# Mutating a nanobody against thiamine-phosphate pyrophosphorylase

The target was thiamine-phosphate pyrophosphorylase from Actinomycetes, possibly a single domain of it, and the binder was a 121-residue nanobody. All structures and binding outcomes here were predicted by a computer model, and none was measured.

Target sequence: MLELTCAVAEAVHAARPATRVLVDDRPDVAWAARSRGAAVHGVHLGQDDLPVADARALLGPEAIVGLTTGTPELVRAAEAQRDLLDYIGAGPYRRTPTKESGREPLGVDGYPELVAATALPIVAIGDVTCADAAALAGTGVAGVALVRAVMEAEDPGAVVREVLAGFGALPSRFPYFPVIVKYPRDDRSEKS

Starting nanobody: QVQLVESGGGLVQAGGSLRLSCAASGYTSSIYVMGWFRQAPGKEREGVAAMPISSSYALYADSVKGRFTISRDKGKNTVYLQMDSLKPEDTATYYCAARSPKSPPDEYDHWGQGTQVTVSS

Folding the sequences together gives this model.
Amino acid sequence: MLELTCAVAEAVHAARPATRVLVDDRPDVAWAARSRGAAVHGVHLGQDDLPVADARALLGPEAIVGLTTGTPELVRAAEAQRDLLDYIGAGPYRRTPTKESGREPLGVDGYPELVAATALPIVAIGDVTCADAAALAGTGVAGVALVRAVMEAEDPGAVVREVLAGFGALPSRFPYFPVIVKYPRDDRSEKS
Amino acid sequence: QVQLVESGGGLVQAGGSLRLSCAASGYTSSIYVMGWFRQAPGKEREGVAAMPISSSYALYADSVKGRFTISRDKGKNTVYLQMDSLKPEDTATYYCAARSPKSPPDEYDHWGQGTQVTVSS
């Protein structure tokens, strides 16, 4: 995990130094990589991960810290912590084909209410594609998350180039967060 | 102004245990994270474990999860590293480090002098 994270960070930095690399769900991996000087810029947390305040303390004031939401209640809770967060994710945009189907997708129409509830930048997450970007841009979201499974790739450099090319076609809502890469290791292991 | 002093290092056989201590003194009221780093000869220094002073949450390097435990003594700004099931690969100089508001962003600004841990096969 850590060695792959550092290799991805190095490849991204070489290809486009302005791109920010975040580790998904693993603040420990992000912390370890940054401790070694890797160009890992922060973490994206789920609701069951390390609390936001602890992640901010451990990673430091310049780390990018994001948090998954998806309901008005979760967005309001994140707004109450806005000084500790750089952005929030909101999803799922679309029902994922391989996960349990207990969650209601937001669709394009679900985002304006969430955008209105917070000053934090919102990134649409959950099976978003480049084709969805134009419709989502009209909702006031600051960006979209395109999932690439780097851990499953035979050529990590090819995956990095594909992510950069795909996201580069989207208008940026906040210039200091041009790409949010969902880093692949999920703790449900059966669905990697 | 902040002094960190490590103790508890030594020589131990593989499979054994050691407990490292780090005592912080001086202007310690501003410290909000303490952690352990290590460096083996010819290798880069790496993070081993860290925790916020105000919380029981801790982060660990994958290589030490399940074997090492960071903890703290609330009364003294003292942190410990309990190291179990030691392997020769754990041989390194172990450093205590602390982060305070005066730290440059994303850096630890207080370091101990280190304590040697040697794990024989």

Residues are numbered sequentially along each chain, not by an antibody scheme.

The starting design sat across two helical stretches of the target and the adjoining loops. Its CDR1 rested on the target's Ala57 and Leu58, while CDR2 covered a patch that included Trp31, Leu50, Asp54 and Leu58. CDR3 reached the target's Trp31, Arg34 and Glu62, and the framework made salt bridges to its Arg26 and Asp28. Each mutant was built on and compared with the template, meaning the best design up to that point.

## CDR2 beside the target's Pro51 and Asp54

The first mutant had leucine in place of Tyr57, a binder residue that lay against the target's Leu50, Pro51 and Asp54. The mutation was predicted to be very harmful and was dropped. The model found no reliable placement for the nanobody. A short, purely nonpolar side chain may have been unable to span this partly greasy, partly acidic surface.

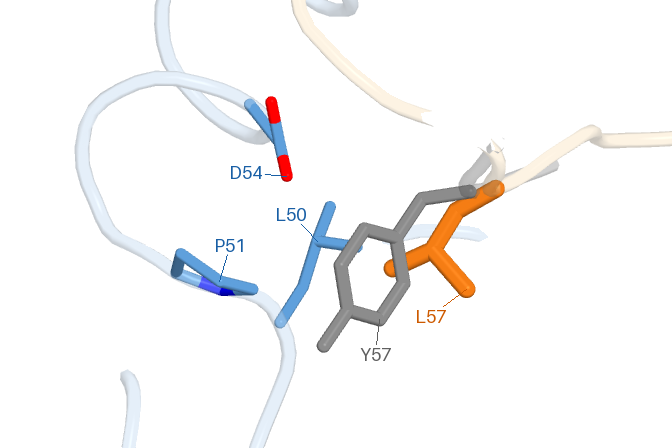
Leucine in place of the binder's Tyr57 near the target's Leu50, Pro51 and Asp54, with the old side chain gray, the new one orange and target residues blue. Dashes in these pictures mark polar contacts in a single prediction; the text counts only contacts that most of the models share.

The next mutant combined glutamine in place of Tyr57 with tryptophan in place of Pro52. The binder's tyrosine had covered the same patch as before, and its proline had touched the target's Asp54 and Leu58. Predicted binding was greatly reduced, so the template stayed. The complex was too uncertain to read. Glutamine may have offered too little surface, or tryptophan too much bulk, but their effects could not be separated.

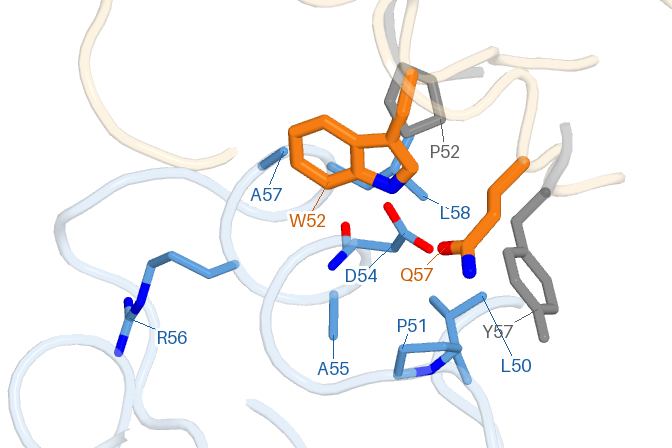
Glutamine in place of Tyr57 and tryptophan in place of Pro52, overlaid on the template's pose near the target's Leu50, Pro51, Asp54 and Leu58.

Arginine in place of Tyr57 again changed the binder's side chain over the target's Leu50, Pro51 and Asp54. This mutant scored above the template and replaced it. Arginine kept the tyrosine's partners. Its long stem and flat tip probably provided reach that leucine and glutamine lacked, and its positive charge may have suited the target's Asp54, although no salt bridge appeared.

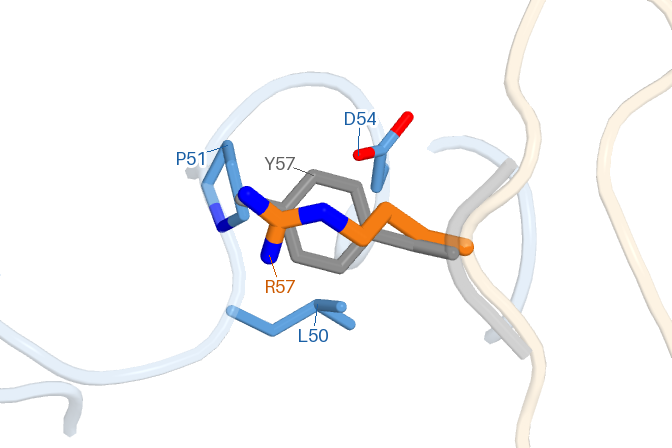
Arginine in place of the binder's Tyr57, with the target's Leu50, Pro51 and Asp54.

## CDR1 and CDR2 along the target's helices

In CDR1, lysine was tried in place of Tyr32, which rested on the target's Ala57. By the model, this mutant was far less likely to bind, and it was set aside. No dependable pose emerged. A positive charge may have been poorly accommodated beside the small, nonpolar alanine, though the contacts did not establish a cause.

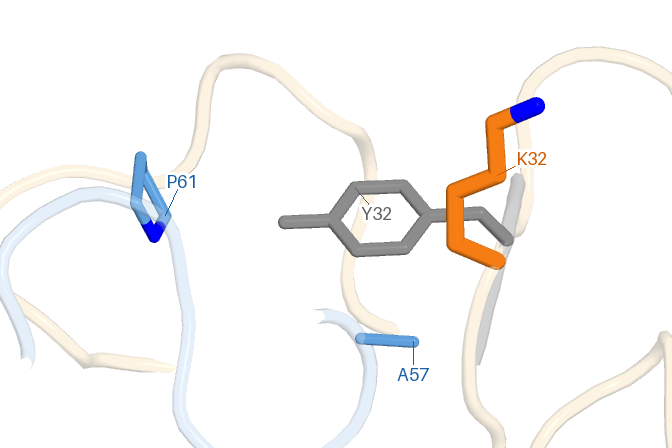
Lysine in place of the binder's Tyr32, with the target's Ala57 and Pro61.

Asparagine in place of Ser55 altered a binder residue that hydrogen-bonded to the target's Asp54. The mutant scored far below the template and was not kept. Its position on the target was unresolved. Asparagine can also donate hydrogen bonds, so the likely difficulty was geometric: a larger amide may not have fitted where a compact hydroxyl met the carboxylate.

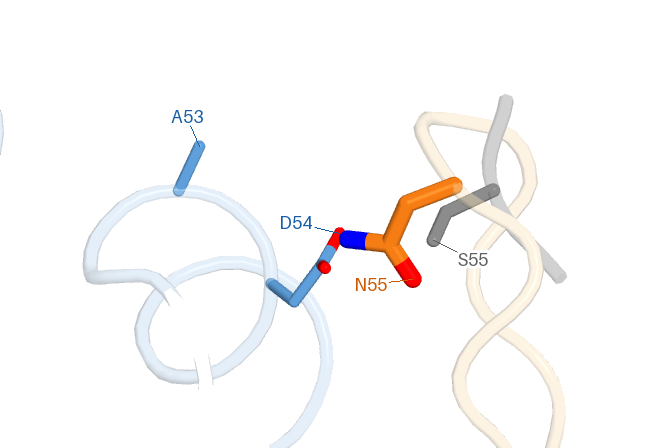
Asparagine in place of the binder's Ser55, superimposed on the template's pose beside the target's Ala53 and Asp54.

Histidine in place of Leu59 came together with valine in place of Pro105. The binder's leucine was nestled among the target's Pro27, Asp28, Trp31, Leu50 and Leu58, while its proline leaned on Glu62. The pair was predicted to be strongly harmful and was discarded. The model could not settle on a complex. A polar ring in that largely hydrophobic hollow was a plausible cause, but valine could also have contributed.

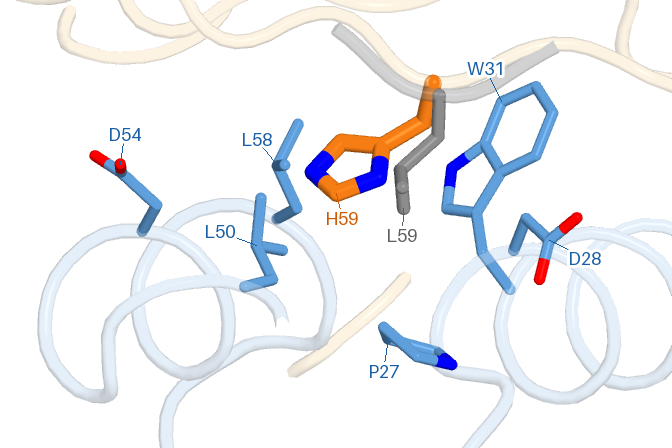
Histidine in place of the binder's Leu59, overlaid on the template's pose among the target's Pro27, Asp28, Trp31, Leu50 and Leu58.

Another mutant carried phenylalanine in place of Tyr32 and arginine in place of Leu59, changing the binder's contacts with the target's Ala57 and with the hollow beside Trp31. Predicted binding was sharply reduced, and neither mutation was retained. There was no trustworthy pose. Burying a charge in the hollow seemed more disruptive than losing a tyrosine hydroxyl, although neither was tested alone.

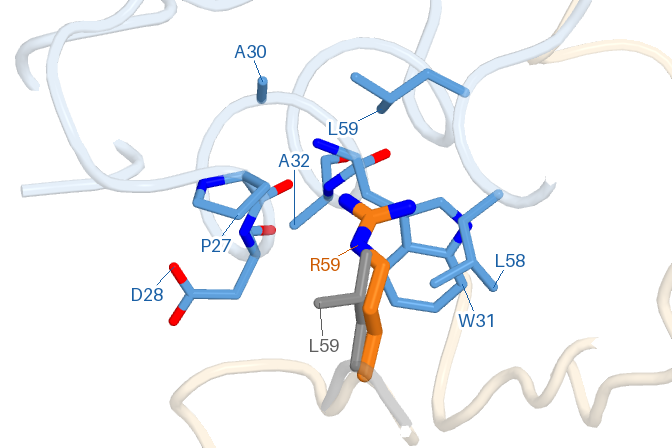
Arginine in place of the binder's Leu59, superimposed on the template's pose near the target's Pro27, Asp28, Trp31 and Leu58.

## CDR3 and the surface around the target's Gly60

Threonine was put in place of Pro105, the CDR3 residue leaning on the target's Glu62. Predicted binding was improved, and this mutant became the template. Threonine only grazed the target's Pro61 and Glu62, but contacts shifted elsewhere. The binder's Gly47 backbone gained a hydrogen bond to the target's Ser35, and its Asp106 settled against the target's Gly60. Meanwhile, the binder's Pro52 and Lys65 lost packing against the target's Ala57 and Asp28, respectively. Removing the rigid proline may have let the loop seat differently.

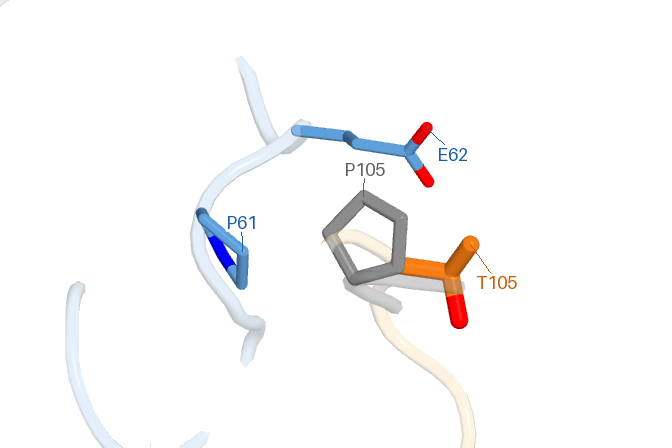
Threonine in place of the binder's Pro105, with the target's Pro61 and Glu62.

Methionine in place of Arg99 changed a binder side chain that hydrogen-bonded to the backbone of the target's Ala57 and Leu58. The model rated this mutant much less likely to bind, so arginine stayed. No convincing complex formed. Carbonyl groups at the end of a helix are well placed to accept hydrogen bonds from arginine, and methionine presumably failed because it could not donate them.

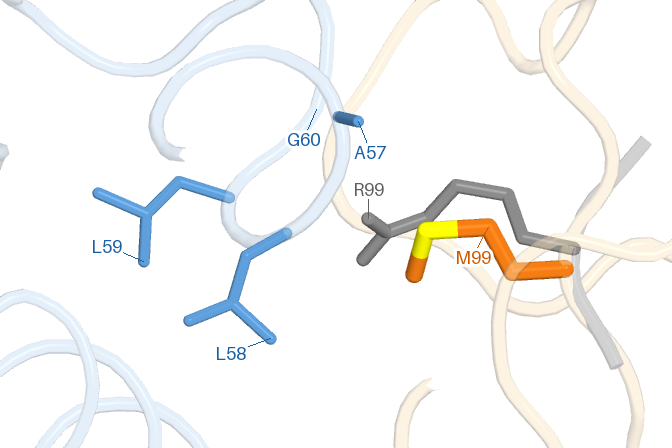
Methionine in place of the binder's Arg99, with the target's Ala57, Leu58, Leu59 and Gly60.

One mutant combined tyrosine in place of Val33, leucine in place of Pro52 and glycine in place of Asp106. The binder's valine had touched the target's Ala57 and Leu58, and its proline lay by Leu58. Its aspartate had made a salt bridge with the target's Arg34, touched Gly60 and Glu62, and hydrogen-bonded to the Glu62 backbone. The mutant scored well below the template and was abandoned. Its pose was uncertain. Crowding near the target's Leu58 or loss of the aspartate's bonds could each have been responsible.

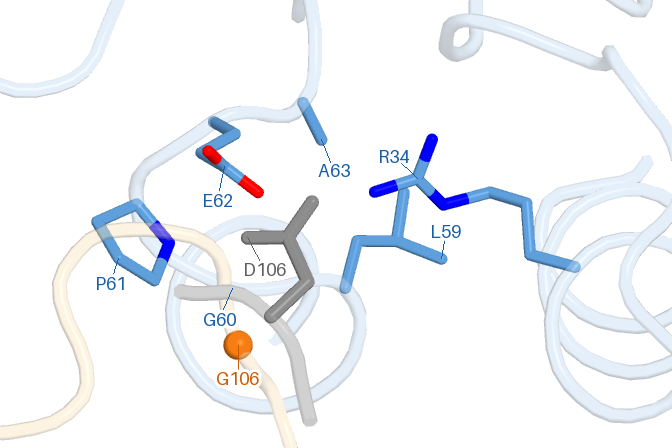
Glycine in place of the binder's Asp106, overlaid on the template's pose near the target's Arg34, Gly60, Pro61 and Glu62.

Glutamine in place of Tyr32 was paired with histidine in place of Asp106. The binder's tyrosine had rested on the target's Ala57, while its aspartate sat between the attractive charge of the target's Arg34 and the like charge of Glu62. The combination was predicted to be helpful, and both mutations entered the template.

Glutamine kept the alanine contact, so an aromatic ring was evidently not essential there. Histidine packed against and hydrogen-bonded to both Arg34 and Glu62 of the target. The binder's Pro52 regained the target's Ala57, while its Glu46 and Gly47 lost their contacts with the target's Arg36 and Ser35. Relief of charge repulsion may have outweighed the lost salt bridge, but the gain could not be assigned to either mutation.

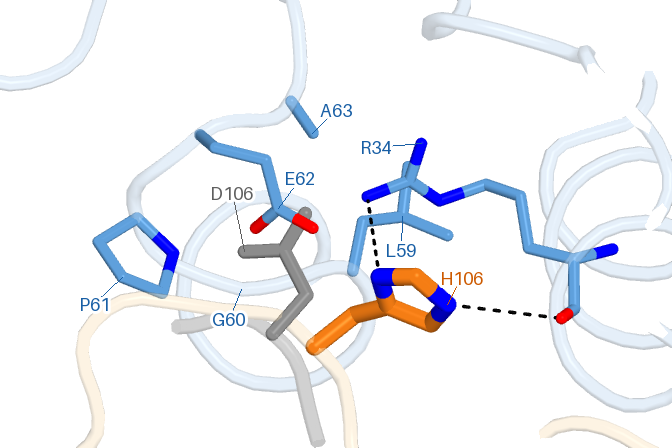
Histidine in place of the binder's Asp106, with the target's Arg34, Gly60, Pro61 and Glu62.

## Around the target's Leu58 and Trp31

Histidine was tried in place of Pro52, the binder residue now lying on the target's Ala57 and Leu58. Predicted binding was heavily reduced, and the template was kept. The model gave no firm placement. In this background, CDR2 may have been unable to accommodate the larger ring.

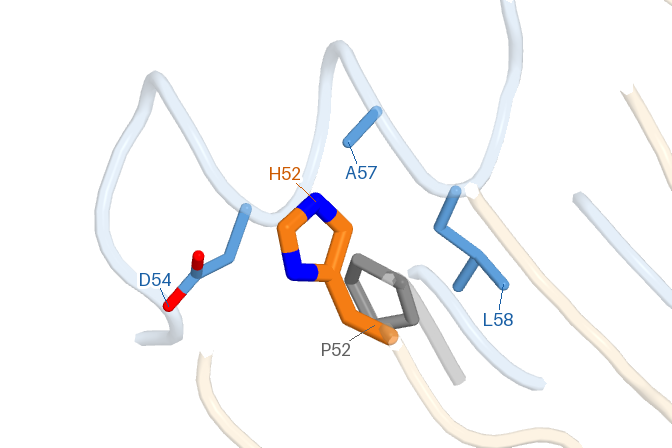
Histidine in place of the binder's Pro52, with the target's Asp54, Ala57 and Leu58.

Histidine in place of Pro52 was then combined with alanine in place of Met34 and lysine in place of Pro104. The binder's Pro52 had the same partners as before, its Met34 had no consistent target contact, and its Pro104 only brushed the target's Pro61 and Glu62. By the model, this mutant was more likely to bind, and it became the template with all three mutations.

Histidine kept the packing on the target's Ala57 and Leu58 and added a hydrogen bond to Asp54. Alanine made no lasting contact, and lysine remained as peripheral as proline had been. Since histidine alone had fared so poorly, one or both companions apparently changed its setting. A smaller residue within the nanobody's fold or a more flexible CDR3 might have allowed adjustment, but the contacts did not show how.

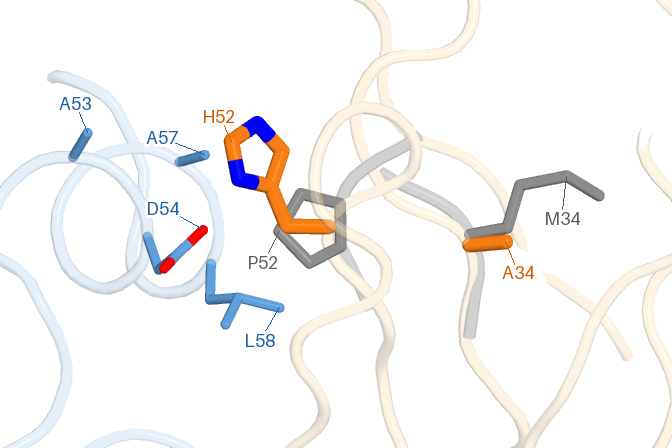
Histidine in place of Pro52 and alanine in place of Met34 in the binder, with the target's Ala53, Asp54, Ala57 and Leu58.

Methionine in place of Ala50 enlarged a binder residue that sat against the target's Trp31. This was predicted to be severely harmful and was not carried forward. The complex became poorly defined. The tryptophan ring probably left little room for a longer side chain, even a hydrophobic one.

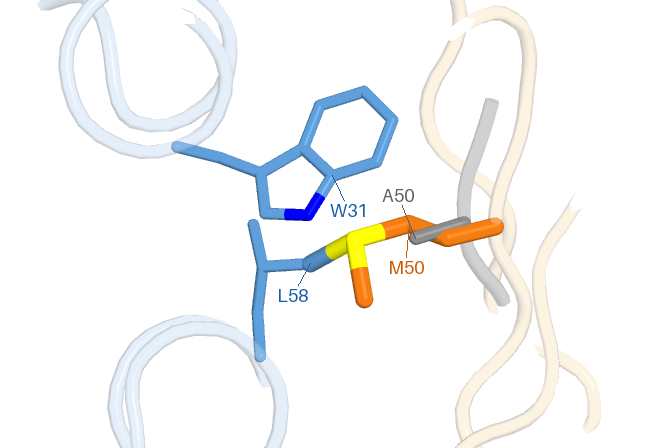
Methionine in place of the binder's Ala50, with the target's Trp31 and Leu58.

A further mutant had phenylalanine in place of Met51, isoleucine in place of Leu59 and isoleucine in place of Thr105. The binder's methionine had skimmed the target's Leu58, its leucine had packed against Pro27, Asp28, Trp31 and Leu58, and its threonine had brushed Pro61 and Glu62. The mutant scored far below the template and was dropped.

Phenylalanine made no stable contact, and the binder's Ile105 only grazed the target's Glu62. Its Ile59 retained the target's Asp28 and Leu58 but lost Pro27 and Trp31. The binder's His106 also lost its hold on the target's Glu62, while its Arg57 gained a salt bridge to Asp54. Isoleucine's different branching may have fitted the hollow poorly, though any of these mutations could have contributed.

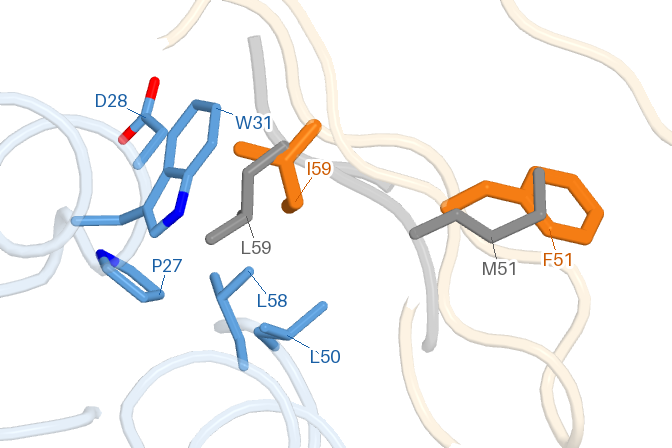
Isoleucine in place of Leu59 and phenylalanine in place of Met51 in the binder, with the target's Pro27, Asp28, Trp31, Leu50 and Leu58.

## The resulting design and the target's preferences

The best design carried Gln32, Ala34, His52, Arg57, Lys104, Thr105 and His106. Its predicted binding was greatly improved over the start, and its interface was modelled with confidence.

Final nanobody: QVQLVESGGGLVQAGGSLRLSCAASGYTSSIQVAGWFRQAPGKEREGVAAMHISSSRALYADSVKGRFTISRDKGKNTVYLQMDSLKPEDTATYYCAARSPKSKTHEYDHWGQGTQVTVSS

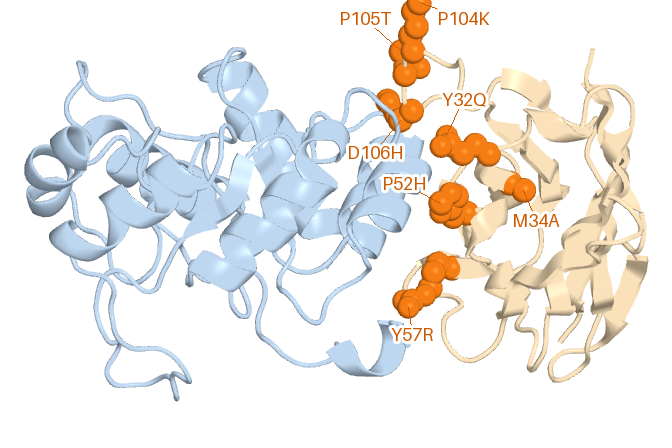
The whole final complex, with the target pale blue, the binder pale orange and the side chains that differ from the start as orange spheres.

The predictions favored a close hydrophobic fit around the target's Trp31 and Leu58, supplied by a small Ala50 and by Leu59 on the binder, with Val33 alongside. Around that core they favored well-placed polar groups: the binder's Ser55 at the target's Asp54, its Arg99 at the backbone of Ala57 and Leu58, and its long Arg57 across Leu50, Pro51 and Asp54. The binder's Tyr108 hydrogen bond to Trp31 and its framework salt bridges were also present in the final model, but were not tested directly.

In the binder's loops, the model preferred threonine to proline at 105, and favored neutral Gln32 together with His106, which linked the target's Arg34 and Glu62. His52 was favored only in the mutant that also carried Ala34 and Lys104. The predictions argued against enlarging the binder's Ala50 or Ser55, removing the hydrogen-bond donors of Arg99, or placing leucine at 57 or lysine at 32. Every mutant that replaced the binder's Leu59 also fared badly in the model, although each carried other mutations as well.